A minibinder for a DUF4450 domain-containing protein

A tryptophan sits on a helix of our target, with a leucine, a tyrosine and a phenylalanine close by. Acidic residues lie at one end of this greasy patch, and a strand bearing an arginine runs nearby. The target is a DUF4450 domain-containing protein from Cytophagales, and the sequence we use may be just one domain of it.

Here is the target: MKTPFLILLNLFLIGAAFGQKQATTKLYFFSDPSAQLFTVSNPNEPILINQCTLVETNLDSLGLKIFKNRIVYIHLEPGQTYYFRRIISSHESMLATATLSACSEEDFWLNGYFAGMRTYRHYFLGKDSGLKLLAEEK

And here is the starting binder, 64 residues long: MERPRRLYEENPDAVQQMMEDKVRQFYKDHPDFDPDKYILGVALDIKIEGDGIAVKVYLYVLPR

The predicted pose of the binder on its target:
Amino acid sequence: MKTPFLILLNLFLIGAAFGQKQATTKLYFFSDPSAQLFTVSNPNEPILINQCTLVETNLDSLGLKIFKNRIVYIHLEPGQTYYFRRIISSHESMLATATLSACSEEDFWLNGYFAGMRTYRHYFLGKDSGLKLLAEEK
Amino acid sequence: MERPRRLYEENPDAVQQMMEDKVRQFYKDHPDFDPDKYILGVALDIKIEGDGIAVKVYLYVLPR
């Protein structure tokens, strides 16, 4: 009785903590040089993308604020995984010019992880809950 | 994930040498560069080409 009850209680608490909607979307980001990504839904809370960065979200569209308040919207399919990396195209600019580009999974892991710090950061961006840092490796 | 790891790990010295060569050439071309005012950064763009990689090195300058 004692052990089964405690296990069931812990499983219930775990289940309640993970009662999120299914079909979240995963977006992987990486930028070299280091960058901050601001979203329309959370314009004052940056997403740091200076290492392999996962953003998990239940949004169906992600608005990104780039370059002097220019906004780019990315349409998201539930359960899909997207890979983006940022490359500085100017070698001598005082202000780095950057383009987030969609890339393949292999390109992302090569450039955003294995050629870099081999660590990752994980955010959740909720429709109602906003941006939350879930994990960060060093 | 195995293939990206292998491709990078089989080529680390070549990538390092390319970065060093690019930085060396930068300082040769810009003898008046002031390291007290500016930071020289290095960025990589690695493309998968067949069973190997193609590496492009970008330099950028940021104010301190």

Every structure and binding outcome here is a computational estimate, and none has been measured.

At the start, the binder's helix sets Pro4 and Tyr8 against the target's Leu110 and Phe114, with Pro4 also reaching Trp109. Its first strand adds Ile46 and Ile48 around Leu110, and its Asp45 forms a salt bridge with the target's Arg85. Each trial makes one or more swaps in the binder and is compared with the incumbent, the best design so far.

We begin with Arg3Glu, and predicted binding is reduced. The arginine lies against the target's Glu106 and forms a salt bridge with it, whereas the variant cannot be placed reliably on the target. A glutamate here would plausibly turn that attraction into repulsion.

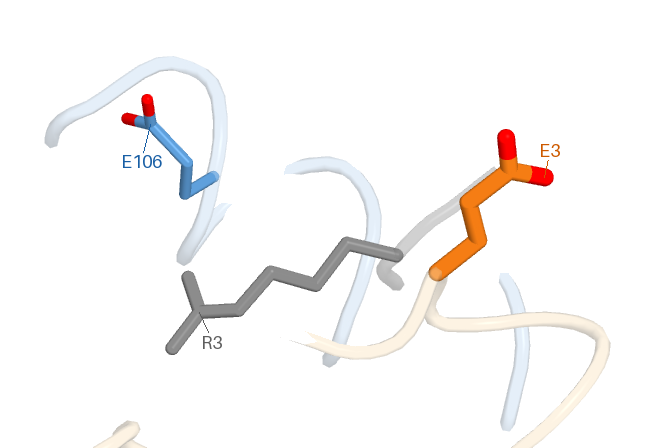
Arg3Glu beside the target's Glu106, with the old side chain gray, the new one orange and target residues blue. Each close-up shows one of several predicted models, with close polar atoms joined by dashes; some don't hold up in repeat predictions, and the text doesn't count them.

Leu7Gln comes out behind in the prediction. This helix leucine has no consistent target contact, yet with glutamine the binding mode becomes uncertain. The contacts offer no explanation, though the leucine may support the binder's own fold.

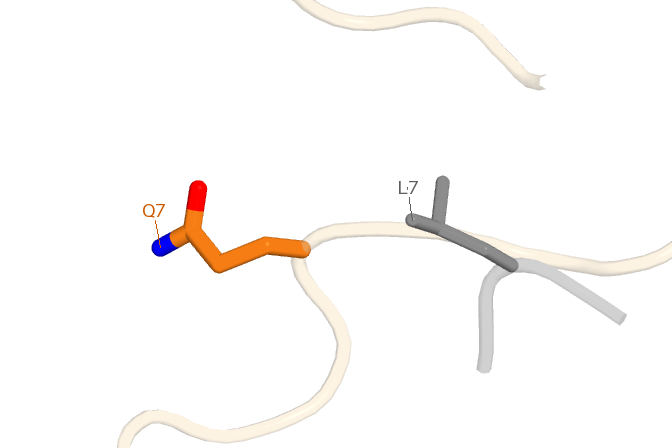
Leu7Gln, laid onto the incumbent's pose, with no target residue close enough to draw.

Leu59Ala, on the second strand, is predicted to be deleterious. The leucine only grazes the target's His91 and Glu92, and the alanine variant has no dependable placement. With so little interface at stake, lost packing within the binder is a possible cause.

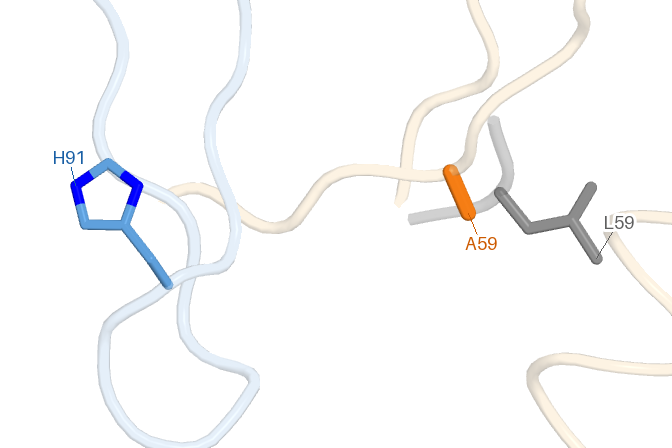
Leu59Ala near the target's His91.

Val42Ile+Ala43Gly+Ile46Thr underperforms in silico. On the first strand, Val42 brushes the target's Asp32, Ala43 rests against it, and Ile46 meets Leu110 while its backbone hydrogen-bonds to Asn111. The variant's pose is unclear. Glycine could loosen the strand and threonine offers less hydrophobic surface, but we cannot separate the swaps.

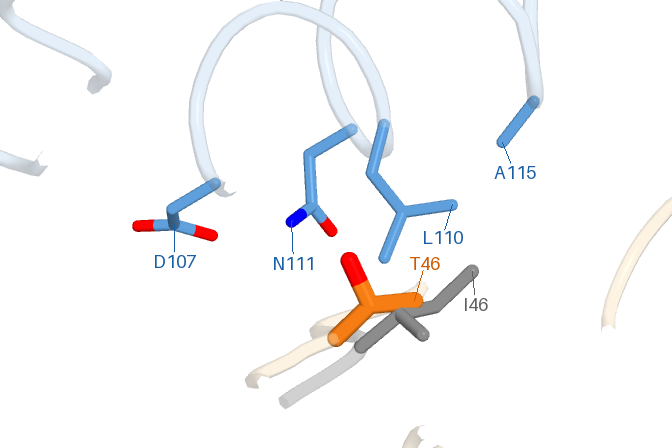
Ile46Thr, laid onto the incumbent's pose, with the target's Asp107, Leu110, Asn111 and Ala115.

With Pro4Ile+Ala43Ser+Ile48Leu, predicted binding is reduced. Pro4 nestles among the target's Glu106, Trp109, Leu110 and Phe114, Ala43 meets Asp32, and Ile48 touches Glu106 and Leu110. No trustworthy complex emerges afterward. Positions 4 and 48 stay nonpolar, so shape may matter, although the serine could also be responsible.

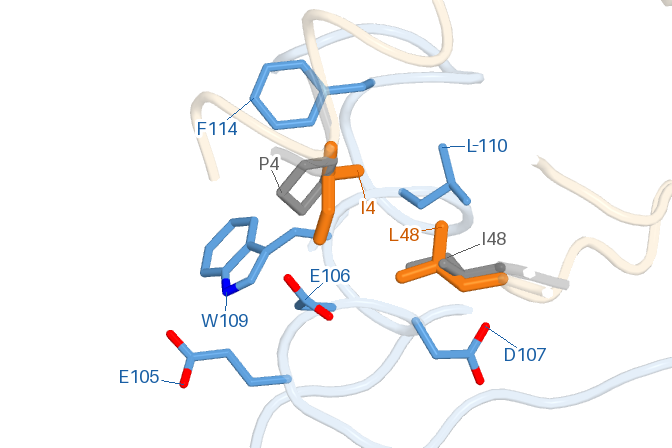
Pro4Ile and Ile48Leu, laid onto the incumbent's pose, with target residues including Glu106, Trp109, Leu110 and Phe114.

Ile46Tyr falls behind in the prediction. The isoleucine's contact with the target's Leu110 and its backbone bond to Asn111 give way to an uncertain pose. This single swap suggests that a compact, branched hydrocarbon fits here better than a large ring with a hydroxyl.

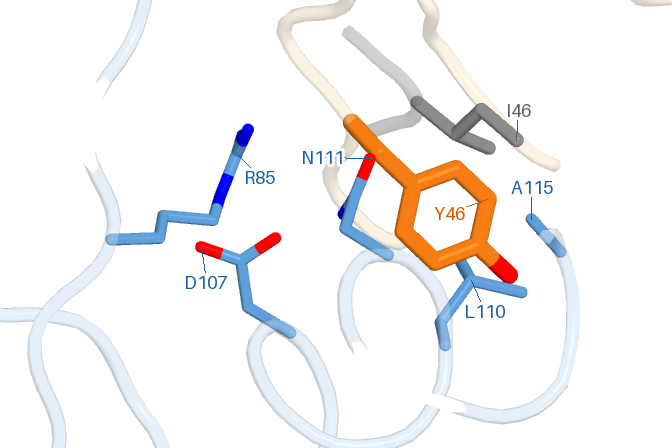
Ile46Tyr, laid onto the incumbent's pose, with the target's Arg85, Asp107, Leu110, Asn111 and Ala115.

Asp45Trp+Ile46Pro+Val57Ile is predicted to be deleterious, and the variant finds no convincing position. Tryptophan cannot replace Asp45's salt bridge to the target's Arg85. Proline lacks a backbone NH and tends to distort strands, which could upset the bond from position 46 to Asn111. Val57 has no regular target contact. Any of these swaps might contribute.

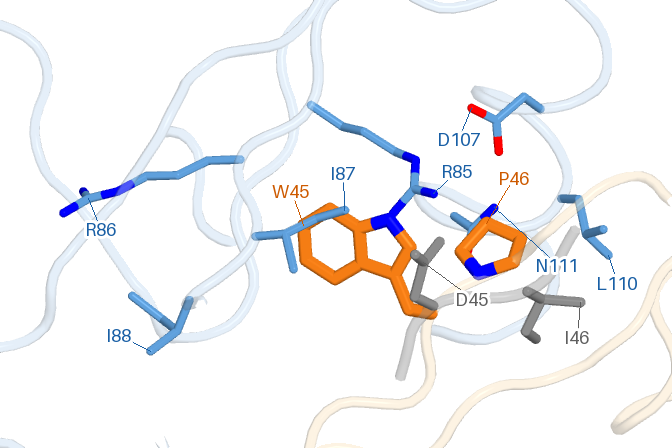
Asp45Trp and Ile46Pro, laid onto the incumbent's pose, with target residues including Arg85, Leu110 and Asn111.

Tyr38Phe leaves predicted binding essentially unchanged. Neither ring engages the target consistently, so the hydroxyl seems dispensable. Elsewhere, the binder's Lys47 no longer sits near the like-charged Arg85 of the target, with no evident gain. The starting design remains the incumbent.

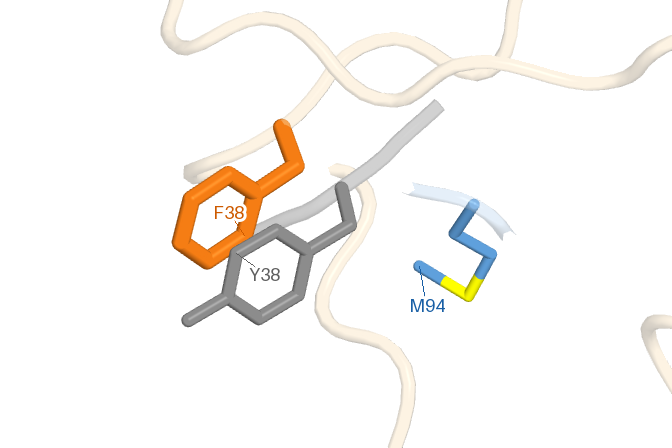
Tyr38Phe near the target's Met94.

Tyr8Arg outperforms the incumbent in silico and takes its place. The tyrosine touches the target's Leu110, Phe114 and Ala115, while the arginine lies along Tyr113 and Phe114, as its long chain and flat tip allow. The binder's Met1, Pro4 and Arg5 leave Phe114, but Pro4 gains Tyr113, Leu7 gains Leu110 and Asn11 gains Phe114. The benefit may come from this reseating of the helix more than from arginine itself.

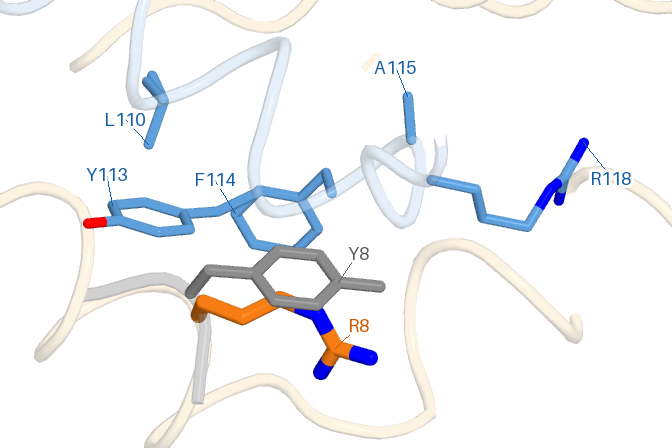
Tyr8Arg with the target's Leu110, Tyr113, Phe114, Ala115 and Arg118.

Ile48Ala+Ile53Trp+Tyr58Thr comes out far behind in the prediction. In the incumbent, Ile48 meets the target's Glu106 and Leu110, Ile53 meets Phe114, and Tyr58 meets Ile88. The variant has no reliable pose. Shrinking two of these side chains could leave gaps and enlarging the other could crowd the interface, but their separate effects are unknown.

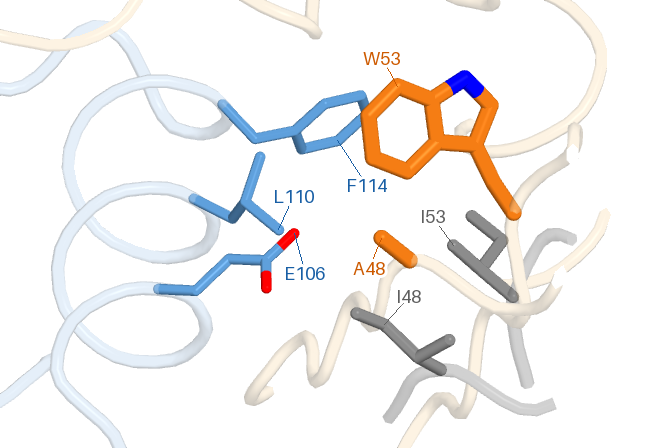
Ile53Trp and Ile48Ala with the target's Glu106, Leu110 and Phe114.

Ala43Gln is predicted to be strongly deleterious. The alanine only skims the target's Asp32 and Ile88, and with glutamine the placement becomes doubtful. A light contact need not mean spare room, and the longer polar side chain may simply not fit.

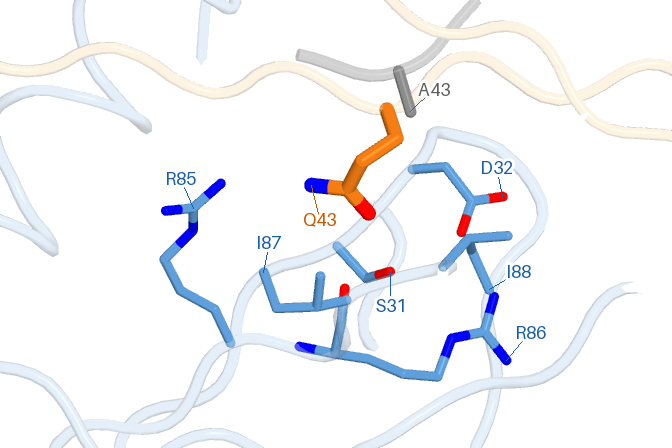
Ala43Gln with target residues including Asp32, Arg85 and Ile88.

With Tyr58Trp, predicted binding is greatly improved, and this swap joins Arg8 in the incumbent. The tyrosine rests against the target's Ile88. Tryptophan keeps that contact and adds a hydrogen bond to the Ile88 backbone. Its broad ring and NH donor probably suit this stretch of strand, enough to outweigh the binder's Tyr60 losing touch with the target's Pro33.

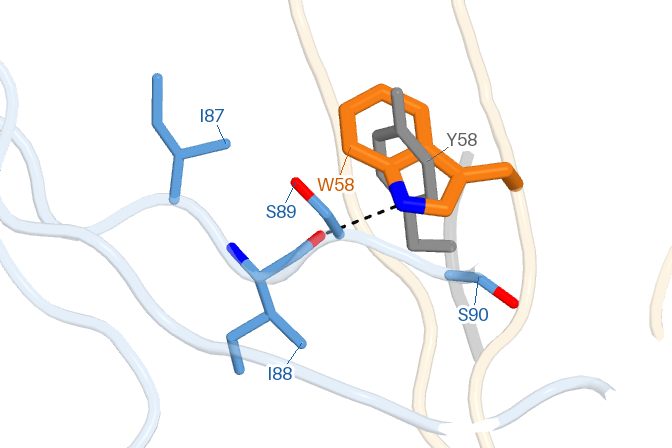
Tyr58Trp with the target's Ile87, Ile88, Ser89 and Ser90.

Pro4Val underperforms by a wide margin in silico. Valine keeps proline's contacts with the target's Trp109, Leu110 and Tyr113 but loses Glu106. The binder's Leu7 also leaves Leu110 and its Tyr60 leaves Ala96, while its Leu44 gains Ala115. Proline's compact ring may fit this spot and set the start of the helix better than a branched side chain, which would agree with the earlier trial containing Pro4Ile.

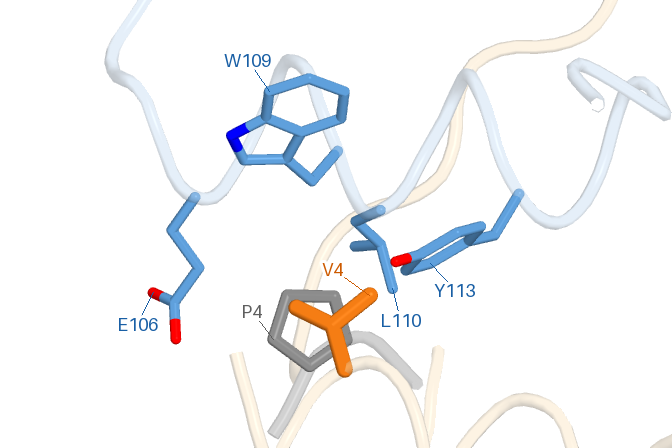
Pro4Val with the target's Glu106, Trp109, Leu110 and Tyr113.

Asp36Lys sharply reduces predicted binding. This loop aspartate has no lasting target contact, yet the lysine variant cannot be docked with any certainty. The contacts do not explain it, though reversing the charge might disturb the binder's loop.

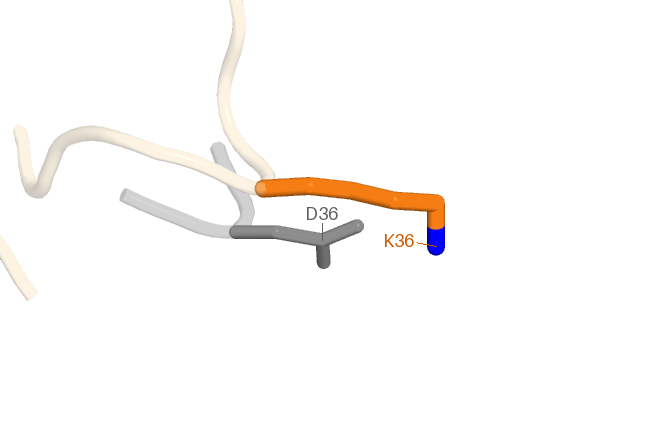
Asp36Lys, laid onto the incumbent's pose, with no target residue close enough to draw.

Ala43Gln, now tried alongside Trp58, comes out far behind in the prediction. The alanine just brushes the target's Ile88, and glutamine again leaves the pose unresolved. The same result in both backgrounds supports the idea that space here is tight.

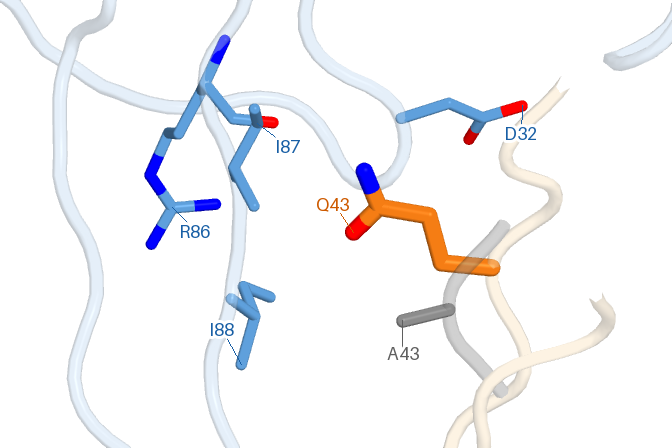
Ala43Gln, laid onto the incumbent's pose, with the target's Asp32, Arg86, Ile87 and Ile88.

Arg8Tyr+Pro12Lys+Asp29Glu is predicted to be beneficial and becomes the incumbent. The restored tyrosine keeps contact with the target's Tyr113 and Phe114 but gives up a hydrogen bond that Arg8 has by now made to the Tyr113 backbone. On the same helix, Lys12 grazes Phe114, where proline had no consistent contact, and position 29 stays clear of the interface. The binder's Ile48 gains a backbone hydrogen bond to the target's Asp107, while Leu7, Asn11 and Tyr60 lose Leu110, Phe114 and Ala96 respectively. Removing a proline may steady the helix, but no swap can be credited alone, and we cannot conclude that tyrosine beats arginine.

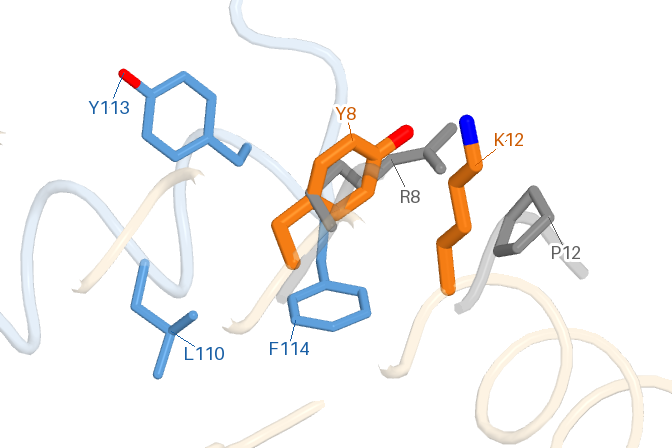
Arg8Tyr and Pro12Lys with the target's Leu110, Tyr113 and Phe114.

That design is the best overall, with a confidently modelled interface and predicted binding far better than at the start. With position 8 back to tyrosine, it differs from the start by Pro12Lys+Asp29Glu+Tyr58Trp.

Its sequence is: MERPRRLYEENKDAVQQMMEDKVRQFYKEHPDFDPDKYILGVALDIKIEGDGIAVKVWLYVLPR

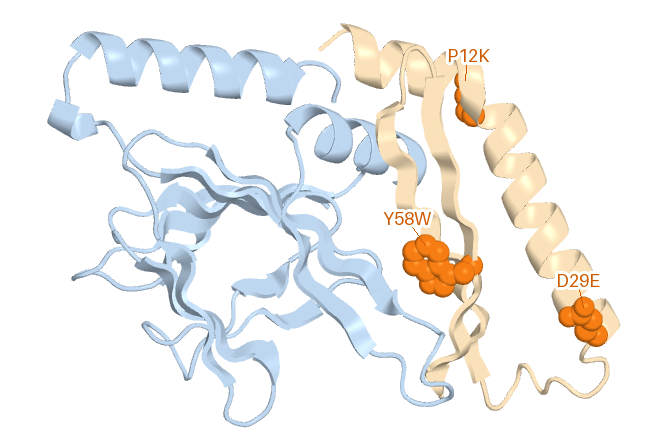
The final complex, with the target pale blue, the binder pale orange and side chains that differ from the start as orange spheres.

So what does this target want? The predictions favor close nonpolar cover over its Trp109, Leu110, Tyr113 and Phe114. The binder supplies it with proline at 4, tyrosine or arginine at 8, and isoleucines at 46, 48 and 53, though 48 and 53 are never tested alone. They also favor tryptophan at 58, hydrogen-bonded to the target's Ile88 backbone, and arginine at 3, facing Glu106. In the modelled complex, the binder's Asp45 pairs with the target's Arg85, and the backbones of Leu44, Ile46 and Ile48 bond to Arg85, Asn111 and Asp107 respectively.

The predictions argue against an acid at 3, valine at 4, glutamine at 43 and tyrosine at 46. They also favor keeping the binder's Leu7, Asp36 and Leu59, which matter in these models despite making little or no contact with the target.